Designing an antibody Fv against a DUF551 domain-containing protein

The target is a DUF551 domain-containing protein from Alphaproteobacteria, possibly just one domain of it.

Target sequence: MGWNFNMDEAPRGHTEIRQRTVKNGAVAEYEHHVPARIIAAGNDGVVTVSRWLPKEGRWNMYSKDTPPMAWQPWPDHPEKTND

Starting Fv: VH: EVQLQQSGAELVRPGALVKLSCKASGFTFTDYLMHWVKQRPEQGLEWIGWIMPQNGIPIYDPRFRGKASITADTSSNTAYLQLSSLTSEDAAVYYCATSTFSTPGLLEYWGQGTTLTVSA VL: DIQMTQSPSSLFASLGGKVTITCKASQDIEDEFAWFQHKPGKGPRLLIHYASTLEPGIPSRFSGSGSGRDYSFSISNLEPEDIATYYCLQYGNHSTFGGGTKLEIK

Predicted starting complex, target first:
């Protein structure tokens, strides 16, 4: 498994509607961004776990001006079966 | 049952190098992340980094890059923390811990800790 | 980097009483938040994850709440075994611990 140098192919997650009980006991709906994690390599040789921040237009741990140079996929949870 | 057994206490000189170990049992070693955490009196808990044993890729907190090196040996189910150029600031208790890939930052199971003393 | 501000740094309380500890994250961490108990000579113990979900075997007198950047942890009906240092942890972006709260019971 090697590095993918095309950051446009990196998964960016999706948005879903969730519910939350607020302090007064009521249920409120809200938009929640479900991230897709990646292993990201920066131009400085540093590797991180990153995710896309859609409101900020950048990869977490990286600036807009200096995105990751490469990525690898994040593995699935080992206990996840037949969901 | 998940168990993390850490190596024994270390007494080392300033400028030296030390390698601490954490042997895992009770789970499939390559399905989990292995973390290291530093605990100094009055400083609390500091996350050092983790390693993904299946690919050998470590990730570090910026404060520990250049100080710490995390490796794993899948044949012995053991994670290692190497600390270089030791100073009195490195004297601490070091813990290993595990997390799952779905919550990679959540340290669910912990070792007993290894005390590192750095003598002047 | 996410900063975690935990308050207070120390507490004194009475047996049978209630205490509350807070943590504030420097950015929204979407409930990826946990509380730990740490006693000398042992590894930390996970009490609560996902802000409010008690781990199996943790007494119901421990509770957590909050969302976004602001999180709280409470212990009611304090018992002598609750003497410990408590830490918050954000786990949404690697891992960052709060500074800890040392609990003493008089």
């Amino acid at each position: 498994m090697g590095w993918n140098f095309n950051m446009d192919e990196a998964p960016r997650g999706h948005t879903e509607i969730r519910q939350r009980t607020v302090k007064n006991g009521a249920v409120a709906e809200y938009e929640h961004h479900v991230p897709a994690r990646i292993i990201a390599a920066g131009n400085d040789g540093v590797v991180t776990v990153s995710r896309w921040l859609p409101k900020e237009g950048r990869w977490n741990m990286y600036s807009k001006d200096t995105p990751p140079m490469a990525w690898q996929p994040w593995p699935d949870h080992p206990e996840k079966t037949n969901d | 049952e998940v168990q993390l057994q850490q190596s024994g206490a270390e007494l080392v000189r300033p400028g030296a190098l030390v390698k601490l170990s954490c042997k895992a049992s009770g789970f499939t070693f390559t399905d989990y992340l292995m973390h290291w955490v530093k605990q100094r009196p009055e400083q609390g808990l500091e996350w050092i980094g983790w390693i993904m044993p299946q690919n050998g890729i470590p990730i570090y907190d910026p404060r520990f890059r250049g100080k710490a090196s995390i490796t794993a040996d899948t044949s012995s189910n053991t994670a290692y923390l190497q600390l270089s150029s030791l100073t009195s600031e490195d004297a601490a208790v070091y813990y290993c811990a595990t997390s799952t890939f779905s919550t990679p930052g959540l340290l669910e199971y912990w070792g007993q800790g290894t005390t590192l003393t750095v003598s002047a | 980097d996410i900063q975690m501000t935990q308050s207070p740094s120390s507490l004194f309380a009475s047996l049978g009483g209630k205490v509350t500890i807070t943590c504030k994250a420097s950015q929204d961490i979407e409930d990826e938040f946990a509380w730990f108990q740490h006693k000398p000579g042992k590894g930390p113990r996970l009490l609560i994850h996902y802000a409010s979900t008690l781990e199996p075997g943790i007494p119901s007198r421990f509770s957590g709440s909050g969302s976004g950047r602001d999180y709280s942890f409470s212990i009611s009906n304090l018992e002598p075994e609750d003497i410990a240092t408590y830490y918050c942890l954000q786990y949404g972006n690697h891992s960052t611990f709060g500074g800890g709260t040392k609990l003493e019971i008089k």

The site combines strand residues, including Ile39 and Val46 to Val49, with loops bearing Arg37, Arg51, Asn60, Met61 and Trp74 to Glu79. Target residues have no prefix, while binder residues carry H: or L: for the heavy or light chain, numbered sequentially along each. All structures and outcomes here are computed predictions, untested by experiment.

At the start, H:Trp50, H:Met52, H:Phe101 and H:Pro104 gather around Trp74, while H:Ile59 and L:His94 cover the strand from Val47 to Val49.

Problem 1. Can you tell me whether H:Gln54→Ile improves or worsens predicted binding?

Solution. It improves it greatly, giving a new running best. In CDR-H2, glutamine only grazes Pro75, whereas isoleucine packs against it, probably because a nonpolar side chain suits the proline ring. H:Ile57 also reaches Ile39 and H:Phe101 gains a backbone hydrogen bond to Arg37, although some contacts go, including the salt bridge from L:Glu32 to Arg37.

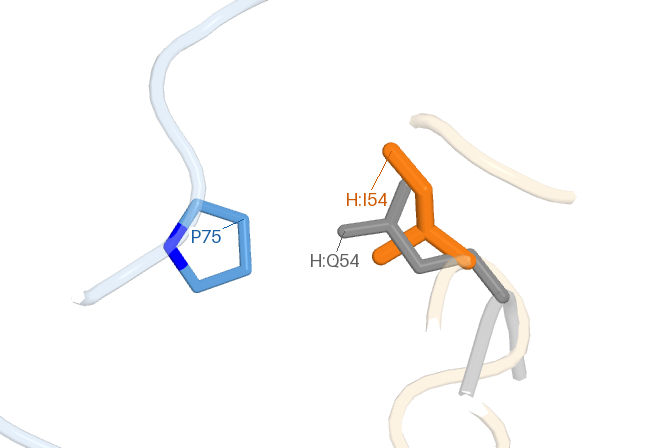
H:Gln54→Ile beside Pro75, with the old side chain gray, the new one orange and the target blue. These views use one predicted model apiece and draw its polar contacts as dashes; a bond that most other predictions lack is treated as absent in the text.

Problem 2. True or false: H:Asn55→Val + H:Phe101→Leu + H:Pro104→Val + L:His94→Val weakens predicted binding.

Solution. True, it becomes much weaker. The original residues touch Arg37, Trp74, Pro75 and the strand at Val49. The variant has no reliable placement on the target, so we cannot single out a swap.

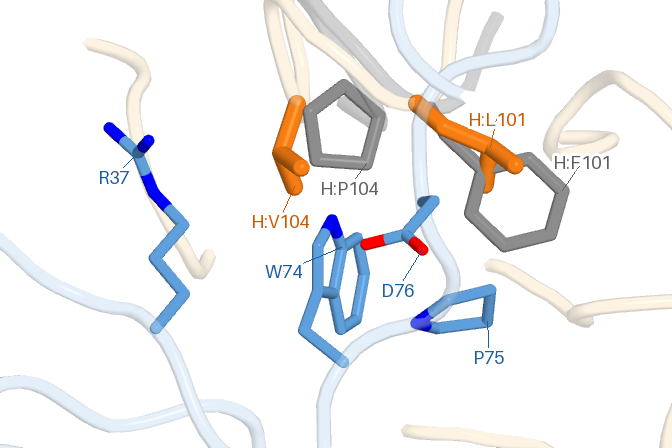
H:Phe101→Leu + H:Pro104→Val near Arg37, Trp74 and Pro75.

Problem 3. Report the expected binding outcome of H:Asp31→Trp + H:Ile54→Thr + H:Pro58→Tyr + H:Ile59→Val relative to the running best.

Solution. Likely much impaired. The new contacts are uncertain, but shortening both isoleucines may thin the packing on Pro75, Val47 and Thr48.

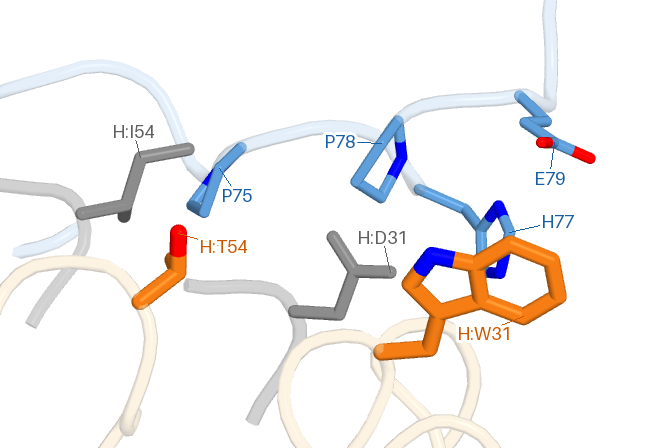
H:Asp31→Trp + H:Ile54→Thr near Pro75, His77 and Pro78.

Problem 4. Evaluate the effect of H:Ile54→Gln + L:Asp31→Asn + L:Thr53→Asn + L:Asn93→Phe on modelled affinity.

Solution. Modelled affinity falls sharply, and no dependable pose emerges. L:Asp31 and L:Thr53 have no stable target contact, so suspicion falls on undoing H:Ile54 or putting a bulky ring where L:Asn93 meets Met61.

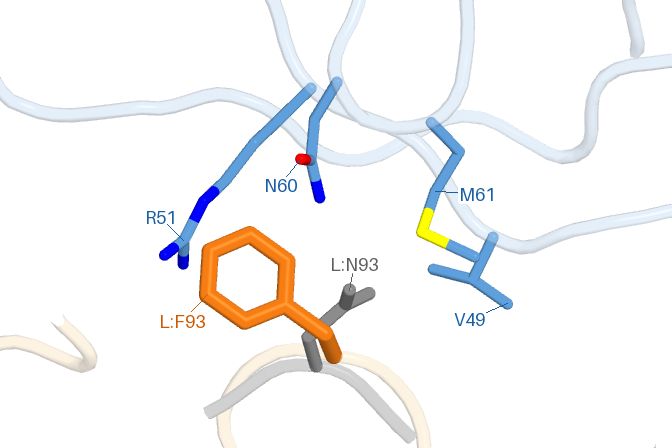
L:Asn93→Phe near Arg51, Asn60 and Met61.

Problem 5. Does H:Met52→Trp + H:Gly56→Tyr + H:Ile59→Tyr + H:Pro104→Gln favour predicted binding or disfavour it?

Solution. It strongly disfavours it, leaving the pose unresolved. The added aromatics may crowd CDR-H2 against Ile39 and Val47, and glutamine may not reproduce proline's compact fit on Arg37 and Trp74.

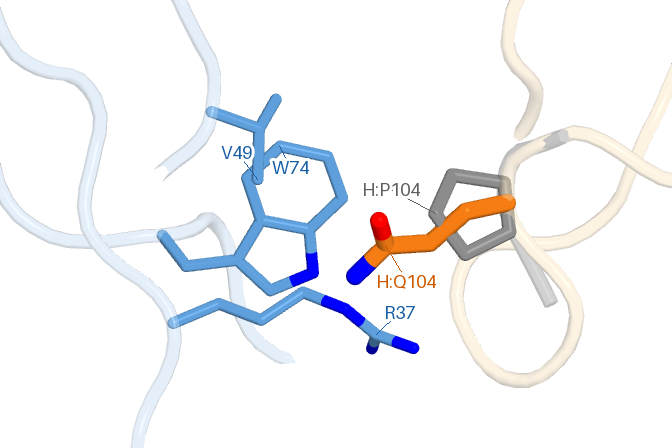
H:Pro104→Gln laid onto the earlier pose, near Arg37, Val49 and Trp74.

Problem 6. Is H:Trp50→Phe + H:Met52→Ile + H:Pro58→Leu + L:His94→Tyr expected to improve or worsen binding?

Solution. It is expected to worsen it. The smaller H:Phe50 loses Trp74 and only brushes Val49, H:Ile52 keeps Trp74 but loses Ile39, and H:Ile54 no longer packs against Pro75. L:Tyr94 retains histidine's contacts and adds Met61, while L:Glu32 forms salt bridges with Arg37 and Arg51. These gains apparently cannot repay the lost nonpolar packing.

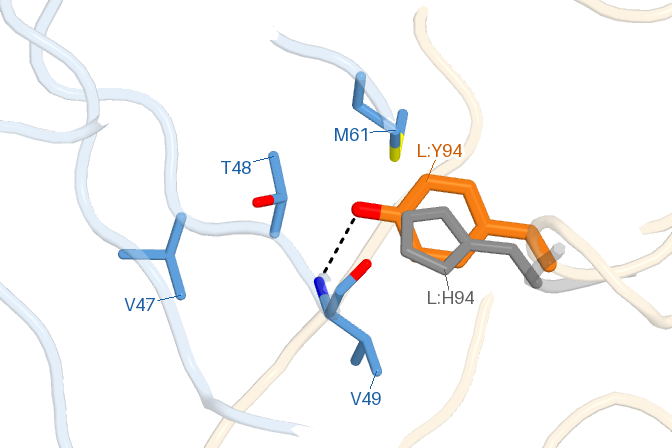
L:His94→Tyr near Thr48, Val49 and Met61.

Problem 7. True or false: H:Asp31→Gly + H:Met52→Leu + H:Ile54→Tyr + L:His94→Phe makes a weaker predicted binder.

Solution. True, by a wide margin. No trustworthy pose shows why, though the swaps reshape side chains resting on Ile39, Trp74, Pro75, Pro78 and Val49. Being hydrophobic may not suffice when the shape changes.

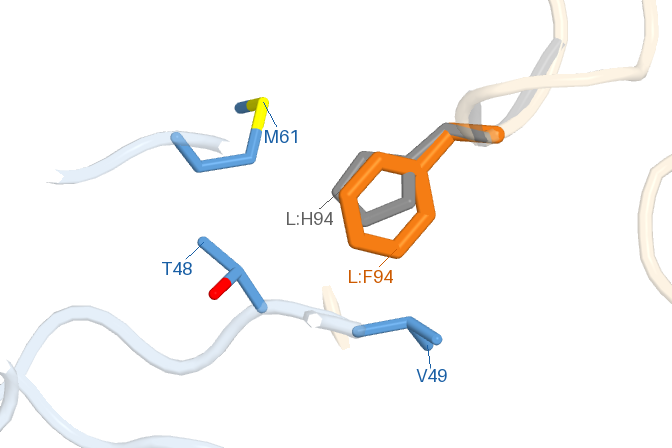
L:His94→Phe laid onto the earlier pose, near Thr48, Val49 and Met61.

Problem 8. Report the expected binding outcome of H:Asp31→Gly + L:Gly92→Leu relative to the running best.

Solution. Likely improved, and both swaps join the running best. In CDR-H1, aspartate rests on Pro78, while glycine only skims His77 and Pro78. In CDR-L3, leucine brushes Arg51 where glycine has no lasting contact. The benefit may be indirect: L:Glu30 gains a salt bridge with Arg51, H:Met52 meets Pro75, and H:Phe101 meets His77.

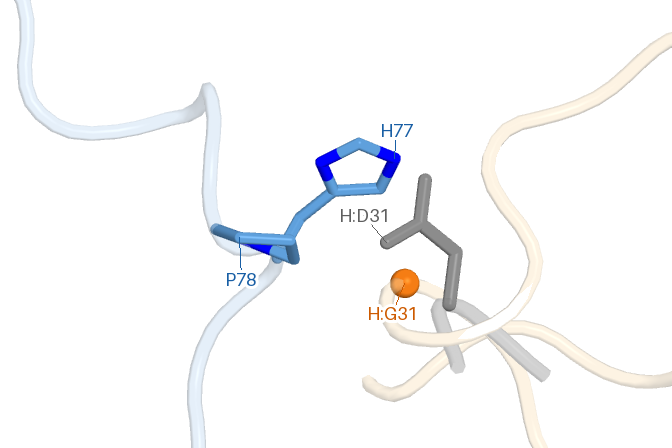
H:Asp31→Gly beside His77 and Pro78.

Problem 9. Evaluate the effect of H:Gly31→Lys + H:Phe101→Val + L:Glu30→Asp + L:Leu92→Asn on computed affinity.

Solution. Computed affinity drops steeply, with no settled pose. Valine may be too short to replace phenylalanine along Pro75 to His77, and aspartate may not reach Arg51 as glutamate does.

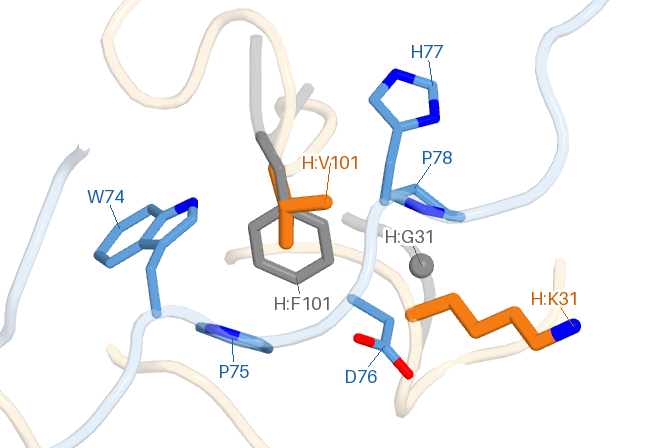
H:Phe101→Val + H:Gly31→Lys along Trp74 to Pro78.

Problem 10. Does H:Thr28→Asn + H:Gly31→Leu + H:Trp50→Val + H:Asn55→Val favour modelled binding or disfavour it?

Solution. It heavily disfavours it. In the running best, H:Thr28 hydrogen-bonds to Glu79 and the broad ring of H:Trp50 covers Val49. Losing either could matter, but the variant's own contacts cannot be read reliably.

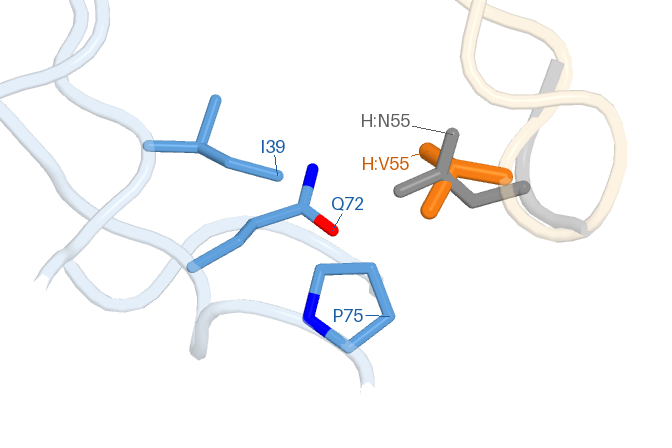
H:Asn55→Val laid onto the earlier pose, near Ile39, Gln72 and Pro75.

Problem 11. Can you tell me whether H:Ile59→Gln + H:Phe101→Glu + H:Pro104→Glu + L:His94→Asn improves or worsens predicted binding?

Solution. It worsens it greatly, and the placement becomes uncertain. Residues that pack along the Val47 strand and the Trp74 loop give way to amides and acids, which are probably costly to bury against such nonpolar surfaces.

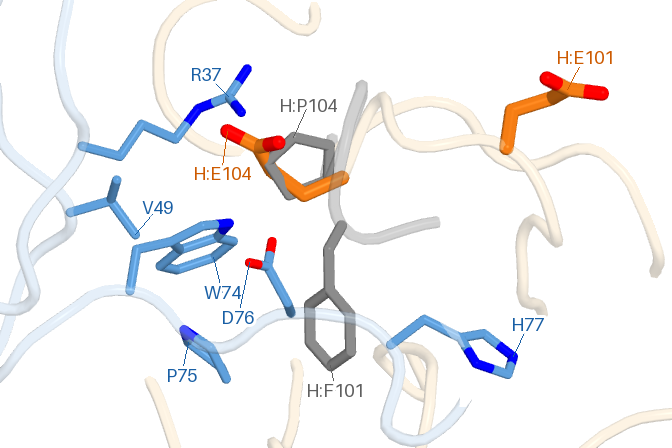
H:Phe101→Glu + H:Pro104→Glu laid onto the earlier pose, near Arg37, Trp74 and Asp76.

Problem 12. True or false: H:Gly31→Asp + H:Tyr32→Gln weakens predicted binding.

Solution. True, severely, and no convincing pose remains. Both original residues touch His77 only lightly, and aspartate is accommodated at H:31 in earlier designs, so the contacts do not explain so large a loss.

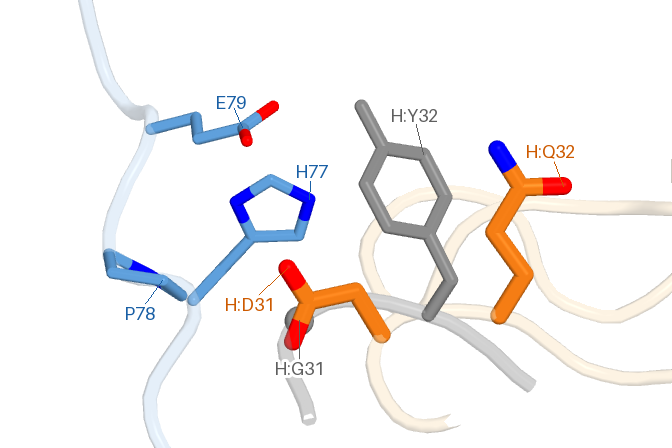
H:Gly31→Asp + H:Tyr32→Gln near His77, Pro78 and Glu79.

Problem 13. Report the expected binding outcome of H:Tyr32→Leu + H:Pro58→Ala + H:Phe101→Leu + L:Ser95→Ala relative to the running best.

Solution. Likely improved, and all four swaps enter the running best. In CDR-H3, H:Leu101 keeps the backbone hydrogen bonds to Arg37 and Trp74, while its packing shifts from Pro75, Asp76 and His77 to Trp74 and Pro75, plausibly a better nonpolar match. H:Leu32 gives up a faint touch on His77, H:Ala58 still grazes Val47, and L:Ala95 makes no stable contact. No swap can claim the credit alone, but H:Phe101→Leu also appears in trial 2, so a losing group need not condemn each member.

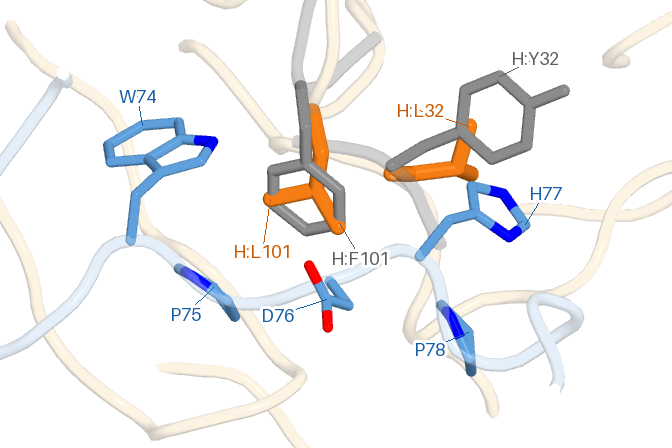
H:Phe101→Leu + H:Tyr32→Leu along Trp74 to Pro78.

Problem 14. Evaluate the effect of H:Thr30→Trp + H:Ser102→Arg on predicted affinity.

Solution. Predicted affinity decreases. Tryptophan loses threonine's slight contact with Pro78, and arginine keeps serine's backbone hydrogen bond to Arg37. These small changes explain little, though a positive charge beside Arg37 may be unwelcome.

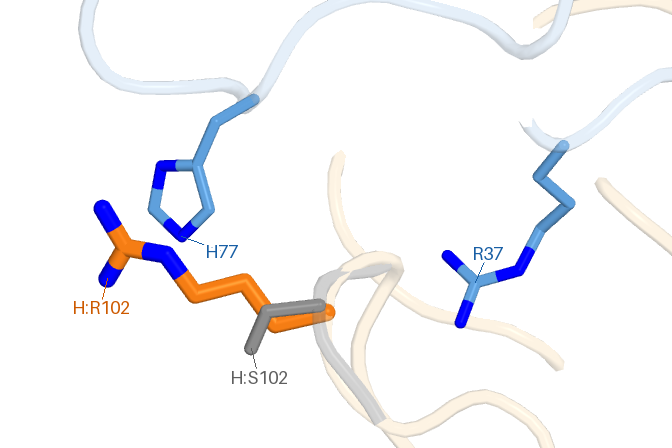
H:Ser102→Arg near Arg37 and His77.

Problem 15. Does H:Thr30→Asn + H:Leu33→Ile + H:Trp50→Val + H:Ile54→Pro favour computed binding or disfavour it?

Solution. It strongly disfavours it, yielding no reliable pose. Valine probably cannot span Val49 and Trp74 as tryptophan does, and proline may distort the loop that holds H:Ile54 against Pro75.

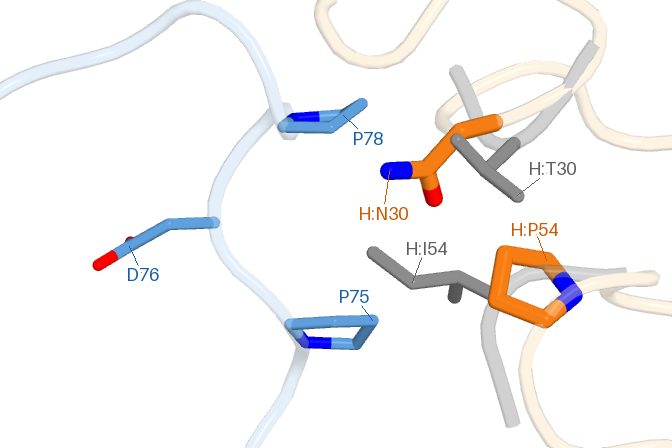
H:Ile54→Pro + H:Thr30→Asn laid onto the earlier pose, near Pro75, Asp76 and Pro78.

Problem 16. Is H:Ile59→Pro expected to improve or worsen binding?

Solution. It is expected to worsen it greatly. Isoleucine lies against Val47 and Thr48, whereas proline scarcely reaches Val47, and H:Leu101 loses its backbone hydrogen bond to Arg37. New contacts with Arg51 from L:Glu32 and L:Leu92 do not compensate. This lone swap suggests that strand packing matters, although proline may also strain the binder's backbone.

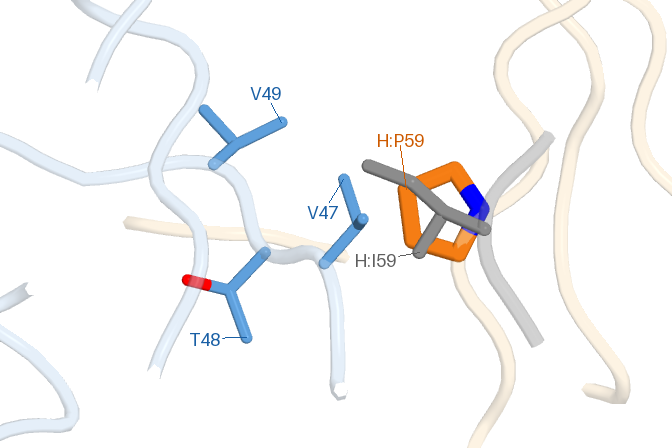
H:Ile59→Pro beside Val47, Thr48 and Val49.

Problem 17. True or false: H:Thr30→Gln + H:Gly31→Thr + H:Asn55→Thr + L:Asn93→His makes a weaker predicted binder.

Solution. True, much weaker. H:Gln30 still skims Pro78, and light touches become packing for H:Thr31 on His77 and Pro78 and for H:Thr55 on Pro75. L:His93 rests on Met61 but loses asparagine's hydrogen bond to Asn60. That loss may contribute, yet the contacts hardly account for the size of the drop.

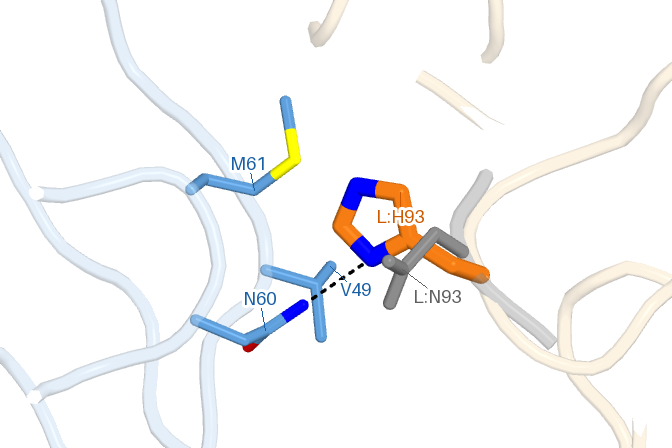
L:Asn93→His near Val49, Asn60 and Met61.

The best design overall comes from trial 13 and carries H:Asp31→Gly + H:Tyr32→Leu + H:Gln54→Ile + H:Pro58→Ala + H:Phe101→Leu + L:Gly92→Leu + L:Ser95→Ala. It is predicted to bind far better than the start, with moderate confidence in its interface.

Final Fv: VH: EVQLQQSGAELVRPGALVKLSCKASGFTFTGLLMHWVKQRPEQGLEWIGWIMPINGIAIYDPRFRGKASITADTSSNTAYLQLSSLTSEDAAVYYCATSTLSTPGLLEYWGQGTTLTVSA VL: DIQMTQSPSSLFASLGGKVTITCKASQDIEDEFAWFQHKPGKGPRLLIHYASTLEPGIPSRFSGSGSGRDYSFSISNLEPEDIATYYCLQYLNHATFGGGTKLEIK

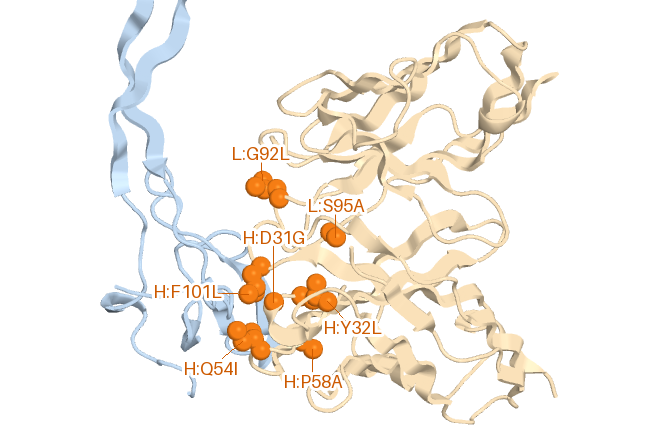
The final complex, with the target pale blue, the binder pale orange and side chains that differ from the start as orange spheres.

What, then, does this target want? The predictions favour well-fitted nonpolar side chains over Ile39, Trp74, Pro75 and the Val47 to Val49 strand. The clearest cases, each tested by a lone swap, are H:Ile54 on Pro75 and H:Ile59 on Val47 and Thr48. Grouped swaps give softer support to a broad aromatic at H:Trp50, flexible H:Met52, aliphatic H:Leu101, compact H:Pro104 and tiny H:Gly31, along with L:His94, which both packs on the strand and hydrogen-bonds to the Val49 backbone.

Around that core, the favoured design places polar partners: H:Thr28 for Glu79, L:Glu30 for Arg51, L:Asn93 for Asn60, and backbone hydrogen bonds between CDR-H3 and Arg37 and Trp74. The predictions argue against proline at H:59 and, less directly, against shrinking H:Trp50, crowding CDR-H2 with aromatics, burying acids by Trp74 or placing arginine beside Arg37. Extra contacts at the rim do not appear to make up for packing lost at the centre.